Substitutions in a minibinder against EACC1

The target was EACC1, an effector-associated constant component from an unclassified Streptomyces, and the sequence used may represent just one domain of it.

Target sequence: MSELTIRFDGDDQEVAAHVKSLVGYLKDTEKLARAKIEAVKKPTKPGQMGGLEDFLRMFAEDPRVFIAALGMVGGWMNWLTPRRAPENFTVSVTCPNGAVISGTVRSAADASRLQEQLRRDCLPCEGAG

Starting binder, 67 residues: SKEEEEAEKLEREIFGFGYRRFGRKMKREEKEKGITKEDRKEFERGMRKNRRNFRKDMRALIRAEAQ

Modelled complex:
């Protein structure tokens, strides 16, 4: 039912680190949530062993699982904000309805604001009717 | 109700189990990176807010499916 992608701005190494971190966090609960979570890699250059992680894709047929995953993304952003460097990382979420929600996360307030926007605009609830 | 019971089960698995995993990472980073007890308290506050929001969103979903 629901597909979601998450992208980050930054240099290639920083983006790959964020993707790996979020995928690792989400996969720890994957069997509980029954979502499929994939790190999509960049195309490789000749002679290069495997590409860096580029963005995250998640598939969830059950909307309850989808809501759970968004909550976990929120928790992950909260965990990052006290220790982030560089101070401005930008996350972009493409929701199942095609909406793109993005924001720069520099503080807990930014993370909270982005989470509220995701909850408002990205969830498959009665607001879609 | 059955739908409410399933939502509560998901809540416990995500915010109980996932929270414990974050707690282990936070403890490791406290030793290595100097994360303070105040940082941990702020994280716990944020997670409680996320848990509340999860409950709200699940109830909204259940209402929408019942129509």
């Amino acid at each position: 039912m629901s597909e979601l992608t998450i992208r980050f701005d930054g240099d290639d190494q920083e983006v790959a680190a964020h993707v790996k971190s979020l995928v690792g966090y989400l996969k720890d609960t994957e069997k509980l949530a029954r979502a499929k979570i994939e790190a999509v890699k960049k195309p490789t250059k000749p002679g290069q062993m495997g590409g860096l992680e580029d963005f995250l894709r998640m598939f969830a047929e059950d909307p309850r699982v989808f809501i759970a995953a968004l909550g976990m993304v929120g928790g992950w952003m909260n965990w990052l904000t006290p220790r982030r460097a560089p101070e401005n990382f930008t996350v972009s979420v493409t929701c199942p309805n095609g909406a793109v929600i993005s924001g720069t996360v520099r503080s807990a307030a930014d993370a909270s604001r982005l989470q509220e926007q995701l909850r408002r605009d990205c969830l498959p609830c009665e607001g879609a009717g | 109700s059955k739908e409410e019971e399933e939502a509560e089960k998901l809540e416990r698995e995500i915010f109980g189990f996932g929270y414990r995993r974050f707690g282990r990472k936070m403890k490791r980073e406290e030793k290595e990176k100097g994360i303070t007890k105040e940082d941990r308290k702020e994280f716990e506050r944020g997670m409680r807010k996320n848990r509340r929001n999860f409950r709200k969103d699940m109830r909204a979903l259940i209402r929408a499916e019942a129509q």

All the structures and binding outcomes described here were computed, and none was measured.

The site on the target was mostly helical. Through its middle ran a largely nonpolar strip, from I67 and A68 past M72 to W76 and W79, with glycines leaving shallow places along the way. Around it lay the target's Y25 and charged residues such as D28, R64 and R119.

The binder laid two helices, joined by a loop, over this strip. Its first helix supplied L10, I14, F22 and M26, and its second F43, M47, F54, M58 and L61. At the edges, binder R21, D57 and E65 formed salt bridges with target D28, R119 and R64, respectively. Each mutant was made from the running best, initially this starting design.

1. L10P replaced a first-helix leucine that rested against target R64. The prediction was a regression from the running best. The mutant could not be placed on the target with confidence. Proline lacks the backbone NH that a helical hydrogen bond needs, so it probably disturbed the helix as well as removing the leucine contact.

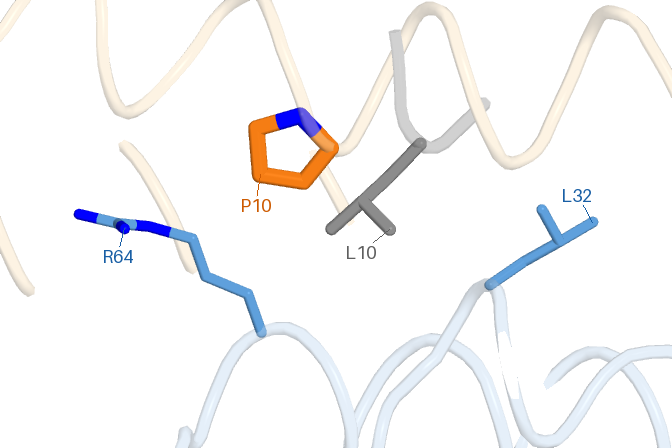
L10P is shown on the earlier design's pose near target L32 and R64, with the old side chain gray, the new one orange and target residues blue. The close-ups each come from a single predicted structure, whose polar contacts are dashed; the description keeps to bonds found in a majority of the models.

2. E6Q, E29W and N53W came together. The two first-helix glutamates had only grazed target R64 and W79, respectively, while N53, on the second helix, lay against target R119. Computationally, this mutant bound less favorably than the running best. No reliable pose emerged. Two new tryptophans may have been too bulky for the rim of the site, but the effects could not be separated.

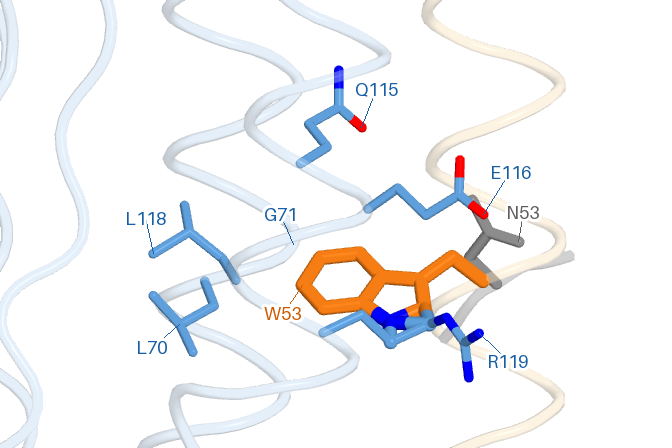
N53W is shown with target L70, G71, Q115, E116, L118 and R119.

3. F17Y and I35L altered a first-helix phenylalanine that brushed target D28 and L32, and a loop isoleucine that just reached target R83. The pair had essentially no effect on predicted binding and was not kept. Binder Y17 held no lasting contact, L35 settled against target P82, and binder E29 gained a salt bridge to target R83. These peripheral gains apparently counted for little.

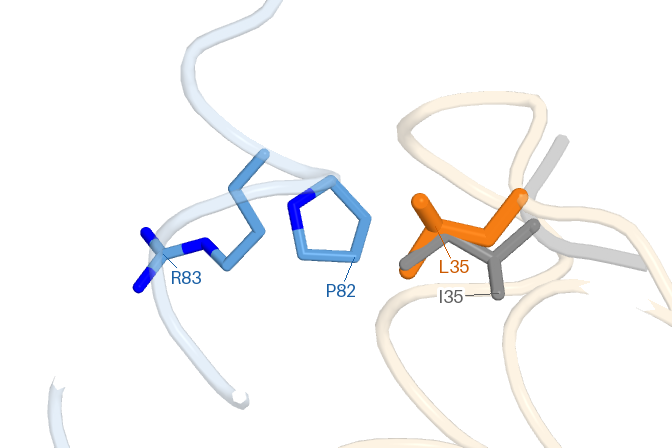
I35L is shown with target P82 and R83, the old binder laid onto the new pose.

4. I35K put a positive charge in place of the same loop isoleucine, at the fringe of target R83. The predicted outlook for binding was neutral, and the starting design stayed. The lysine lay against target W79 and hydrogen-bonded to its backbone. Binder E30 also met that tryptophan, and binder K25 paired with target D28. The contacts alone did not explain why nothing was gained.

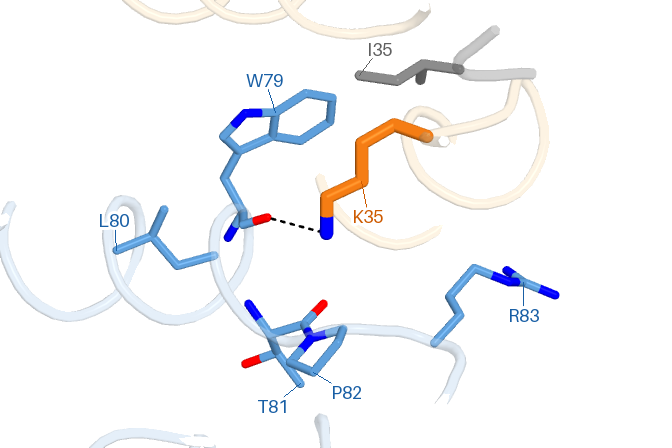
I35K is shown with target W79, L80, T81, P82 and R83.

5. F17M and D57E changed one residue on each helix. F17 had lightly touched target D28 and L32, whereas D57 sat against target I67, R119 and L123 and formed a salt bridge with the arginine. In the prediction, the mutant fell behind the running best. Its position on the target was uncertain. Glutamate keeps the charge but adds a methylene, so a lack of room at position 57 was one possibility, though the methionine could also have contributed.

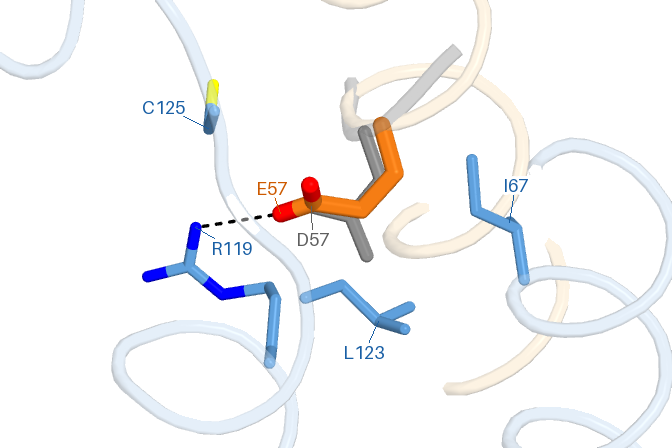
D57E is shown with target I67, R119, L123 and C125.

6. I35T and N53F replaced the loop residue that skimmed target R83 and the asparagine lying against target R119. Computed binding compared unfavorably with the running best, and there was no dependable pose to inspect. Position 35 had already tolerated two other side chains, while both mutants with an aromatic at 53 had lost ground. That cast suspicion on the phenylalanine, in a polar neighborhood, without isolating it.

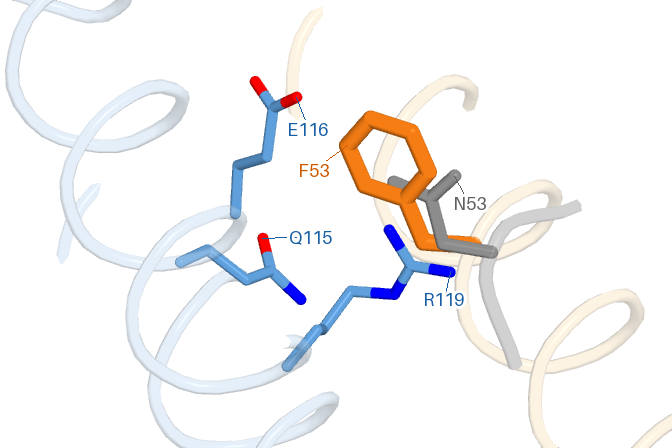
N53F is shown with target Q115, E116 and R119.

7. D57F, on its own, removed the aspartate that paired with target R119 and touched target I67 and L123. The substitution was predicted to be unfavorable, and the mutant found no convincing placement. The nearby aliphatic residues might have suited a ring, but, taken with D57E, the result suggested that larger side chains fitted poorly here. The loss of charge was not separately tested.

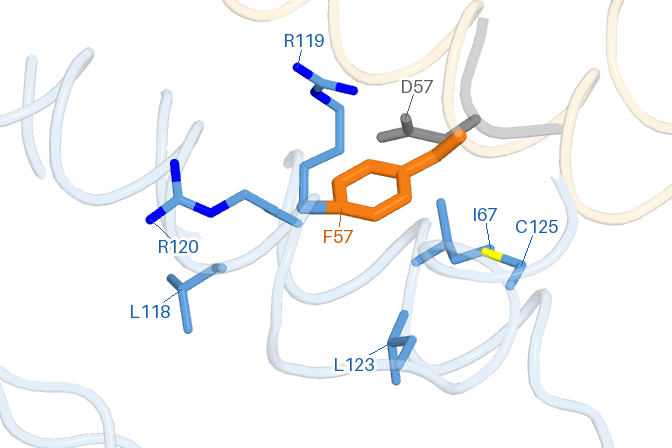
D57F is shown with target I67, L118, R119, R120, L123 and C125.

8. E8R and F22L both fell on the first helix. E8 had no consistent target contact, and F22 sat among target Y25, W76 and W79. The computed outlook was positive, and this mutant became the running best. Binder R8 remained out of contact, L22 kept target Y25 and W79, and binder E29 gained a salt bridge to target R83. Leucine may have fitted more easily among the aromatics, although the charge reversal at position 8 could have helped through the helix or through longer-range electrostatics.

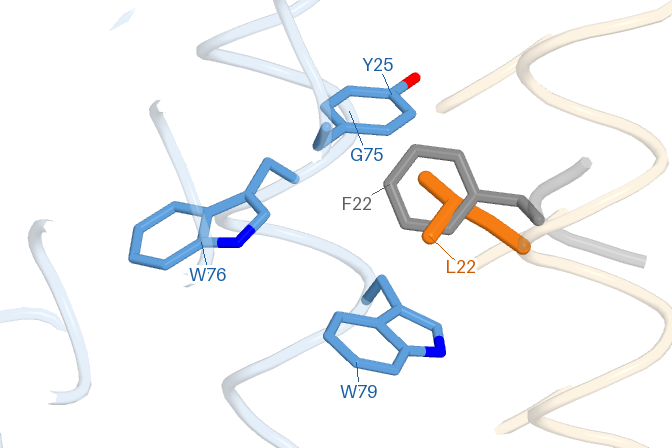
F22L is shown with target Y25, G75, W76 and W79.

9. R21E and G46M replaced an arginine that by now only brushed target D28 and a second-helix glycine just touching target N78. The modelled result was a step back from the running best, with no trustworthy pose. Either substitution could have been responsible: glutamate would bring a like charge toward target D28, and methionine would demand space where the binder's backbone approached the target.

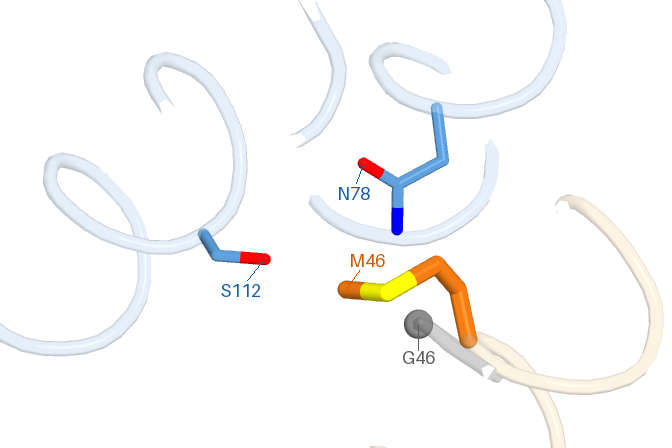
G46M is shown with target N78 and S112.

10. I14L and R21Y changed the first-helix isoleucine resting on target A68 and M72 and the arginine at the edge of target D28. The binder carrying both was computed to bind more favorably than the running best, and replaced it. L14 retained target M72, and Y21 lay against target Y25. Binder L10 and F17 gained packing with target A68 and D28, respectively, and binder N50 hydrogen-bonded to the backbone of target G71. Such scattered gains suggested better overall seating, to which either the tyrosine pairing or the altered branching at position 14 could have contributed.

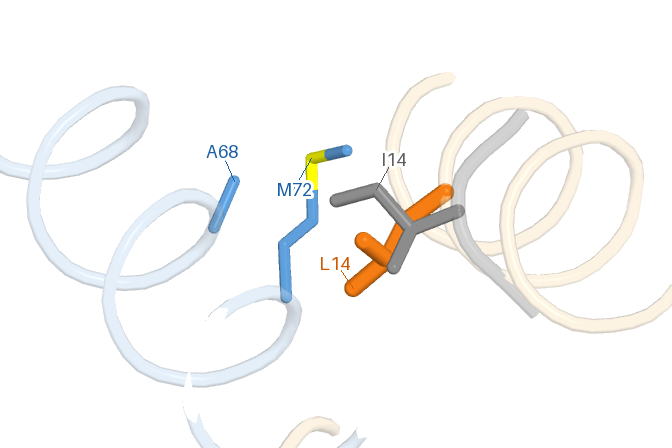
I14L is shown with target A68 and M72.

11. L10K, F17L and E42Q altered three contacting residues. L10 had lain against target K31, R64 and A68, F17 against target D28, and E42, on the second helix, against target A108. The combination was unfavorable in the prediction. K10 lost steady contact, L17 shifted to target T29, Q42 scarcely reached target A108, and binder K33 came close to the like-charged target R83. A lysine between two basic target residues seemed the likeliest liability, though it was not tested alone.

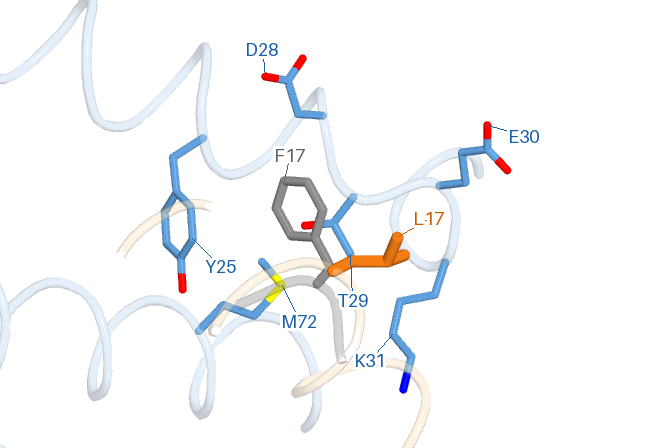
F17L is shown with target Y25, D28, T29, E30, K31 and M72.

12. L10H and M26K replaced the same leucine, against target K31, R64 and A68, and a first-helix methionine covering target W79 and P82. The predicted outlook was strongly negative. No pose could be assigned with confidence. Both substitutions put polar groups where nonpolar side chains had packed, which may have loosened the first helix at two widely separated points.

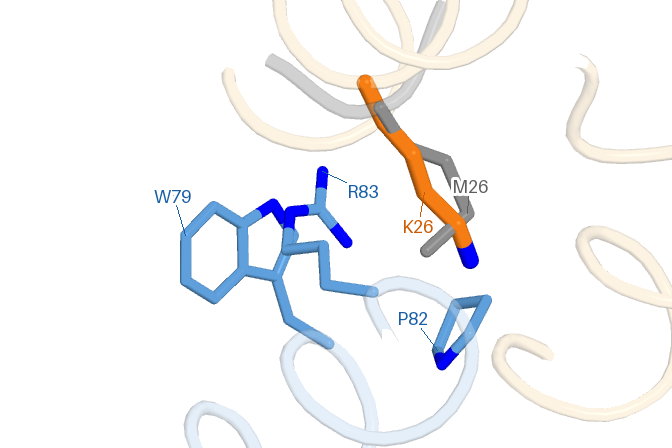
M26K is shown on the earlier design's pose with target W79, P82 and R83.

13. L10F alone exchanged that leucine, still touching target K31, R64 and A68, for a phenylalanine. The prediction was a large improvement on the running best, and the substitution was carried forward. The ring lay against target K31 and A68. Binder E13 gained a salt bridge to target K31, binder L14 packed against the same lysine, and binder F15 reached target M72. A broad nonpolar face probably suited the lysine's aliphatic stem while leaving its charged tip free to pair. This also fitted the poorer predictions for mutants with proline, lysine or the smaller, more polar histidine here.

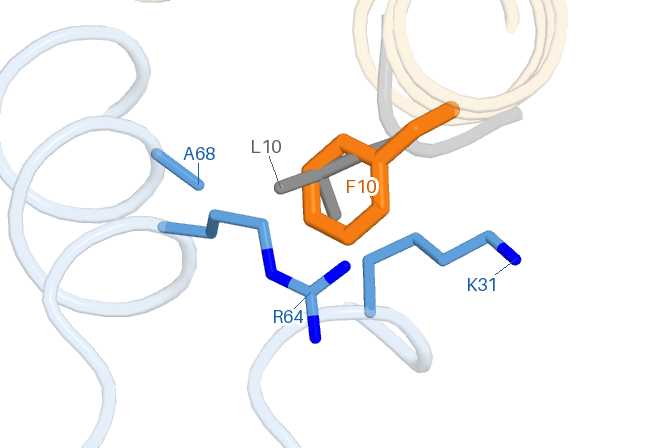
L10F is shown with target K31, R64 and A68.

14. Y21W and K33E replaced the tyrosine against target Y25 and D28 and a lysine, late in the first helix, near the like-charged target R83. Computationally, this mutant bound far less favorably than the running best. W21 kept both partners and added a hydrogen bond to target D28, while E33 only grazed target R83 and R84. Elsewhere, binder F15 lost target M72, binder F17 lost target Y25, and binder D39 lost its salt bridge to target R84. The larger ring may have displaced its neighbors, or the charge reversal may have shifted the loop end of the binder.

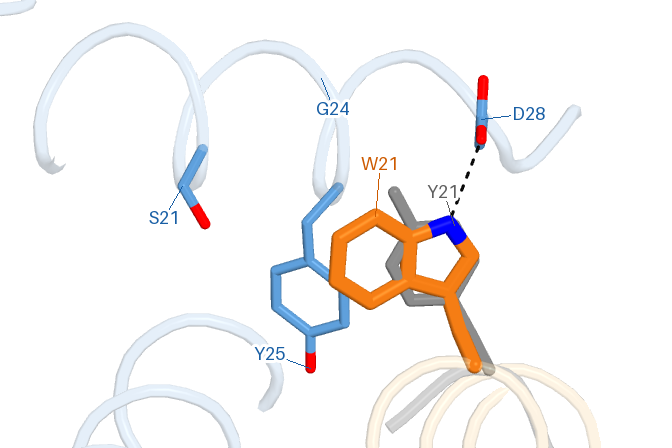
Y21W is shown with target S21, G24, Y25 and D28.

15. G18M, E29D and D57S were made together. On the first helix, G18 had scarcely touched target Y25 and M72, and E29 had paired with target R83. D57 had packed against target I67 and L123 and paired with target R119. The set was predicted to be favorable and became the running best. M18 reached target G71 and M72, D29 brushed target W79, and S57 kept target I67. Binder F17 gained target M72 as F15 lost it, and binder N53 hydrogen-bonded to target R119 and the backbone of target Q115. Binder M26 left target P82, and binder K33 was no longer close to target R83. Filling the space over the glycine and shrinking position 57 plausibly outweighed the two lost salt bridges, but no single substitution could be credited.

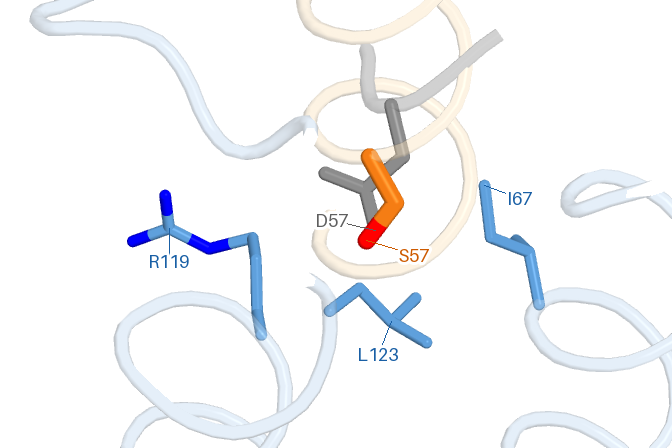
D57S is shown with target I67, R119 and L123.

16. E42D and L61I lay toward opposite ends of the second helix, where E42 touched target A108 and L61 nestled among target P63, R64, I67 and C125. The modelled outlook was neutral, so the running best stood. I61 kept the same partners, the shorter D42 only just reached target A108, and binder D29 met target R83. The patch around position 61 seemed to accept either branched side chain.

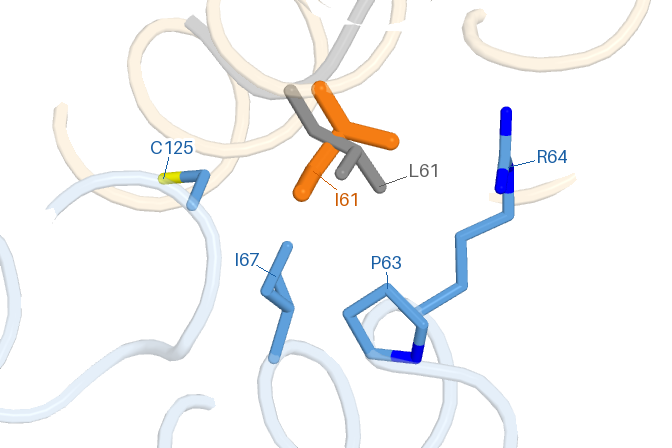
L61I is shown with target P63, R64, I67 and C125.

17. F17I and N53D replaced a ring that now spanned target Y25, D28, T29 and M72, and an asparagine that lay against target Q115, E116 and R119, hydrogen-bonding to the first and last. The prediction was a regression from the running best. I17 retained only target T29. D53 formed a salt bridge with target R119 but sat near the like-charged target E116 and lost the backbone hydrogen bond. Binder K49 paired with target E116, and binder D29 touched target R83. Reduced packing at 17 and the loss of a neutral hydrogen-bond donor at 53 were both plausible costs.

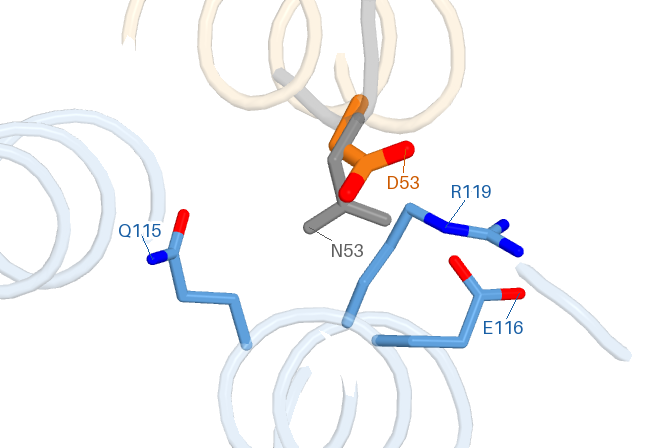
N53D is shown with target Q115, E116 and R119.

The best design overall was mutant 15, carrying E8R, L10F, I14L, G18M, R21Y, F22L, E29D and D57S. It was predicted to bind far better than the starting design, and its interface was modelled with confidence.

Final binder: SKEEEEARKFERELFGFMYRYLGRKMKRDEKEKGITKEDRKEFERGMRKNRRNFRKSMRALIRAEAQ

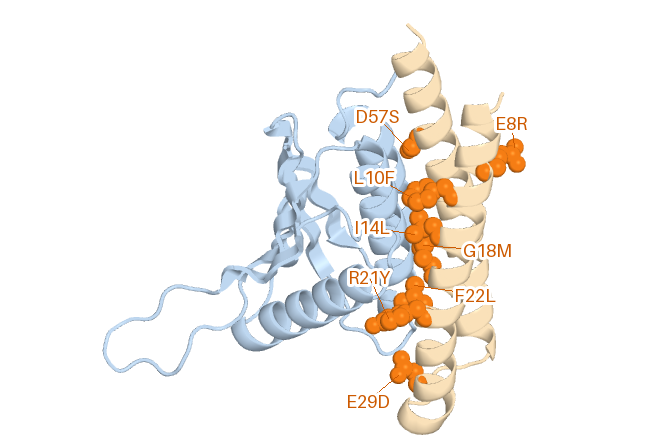
The whole final complex is shown with the target pale blue, the binder pale orange and the side chains that differ from the start as orange spheres.

On the binder's first helix, the predictions favored a continuous nonpolar face. The clearest evidence was for phenylalanine at 10, against target K31 and A68, with binder E13 pairing with the lysine. Binder L14, F17 and M18 surrounded target M72, Y21 and L22 met target Y25, and L22 and M26 covered target W79. Support for these other side chains came from contacts and combined substitutions, so it was less direct.

On the second helix, the predictions favored small or neutral polar residues where the binder approached closely: G46 at target N78, N50 at target G71, N53 at target Q115 and R119, and S57 at target I67. Nonpolar residues completed the face, with binder F43 on target W79 and binder F54, M58 and L61 around target I67. Isoleucine also served at 61, and loop position 35 accepted leucine or lysine.

The predictions disfavored proline at binder position 10 and phenylalanine at 57. With less certainty, because they came in combinations, they also disfavored polar residues at 10 and 26, aliphatic replacements for F17, glutamate or tryptophan at 21, added bulk at 46, 53 or 57, and an acid at 53. Extra salt bridges at the rim were no reliable guide to predicted binding, which seemed to depend more on a close fit along the target's nonpolar strip.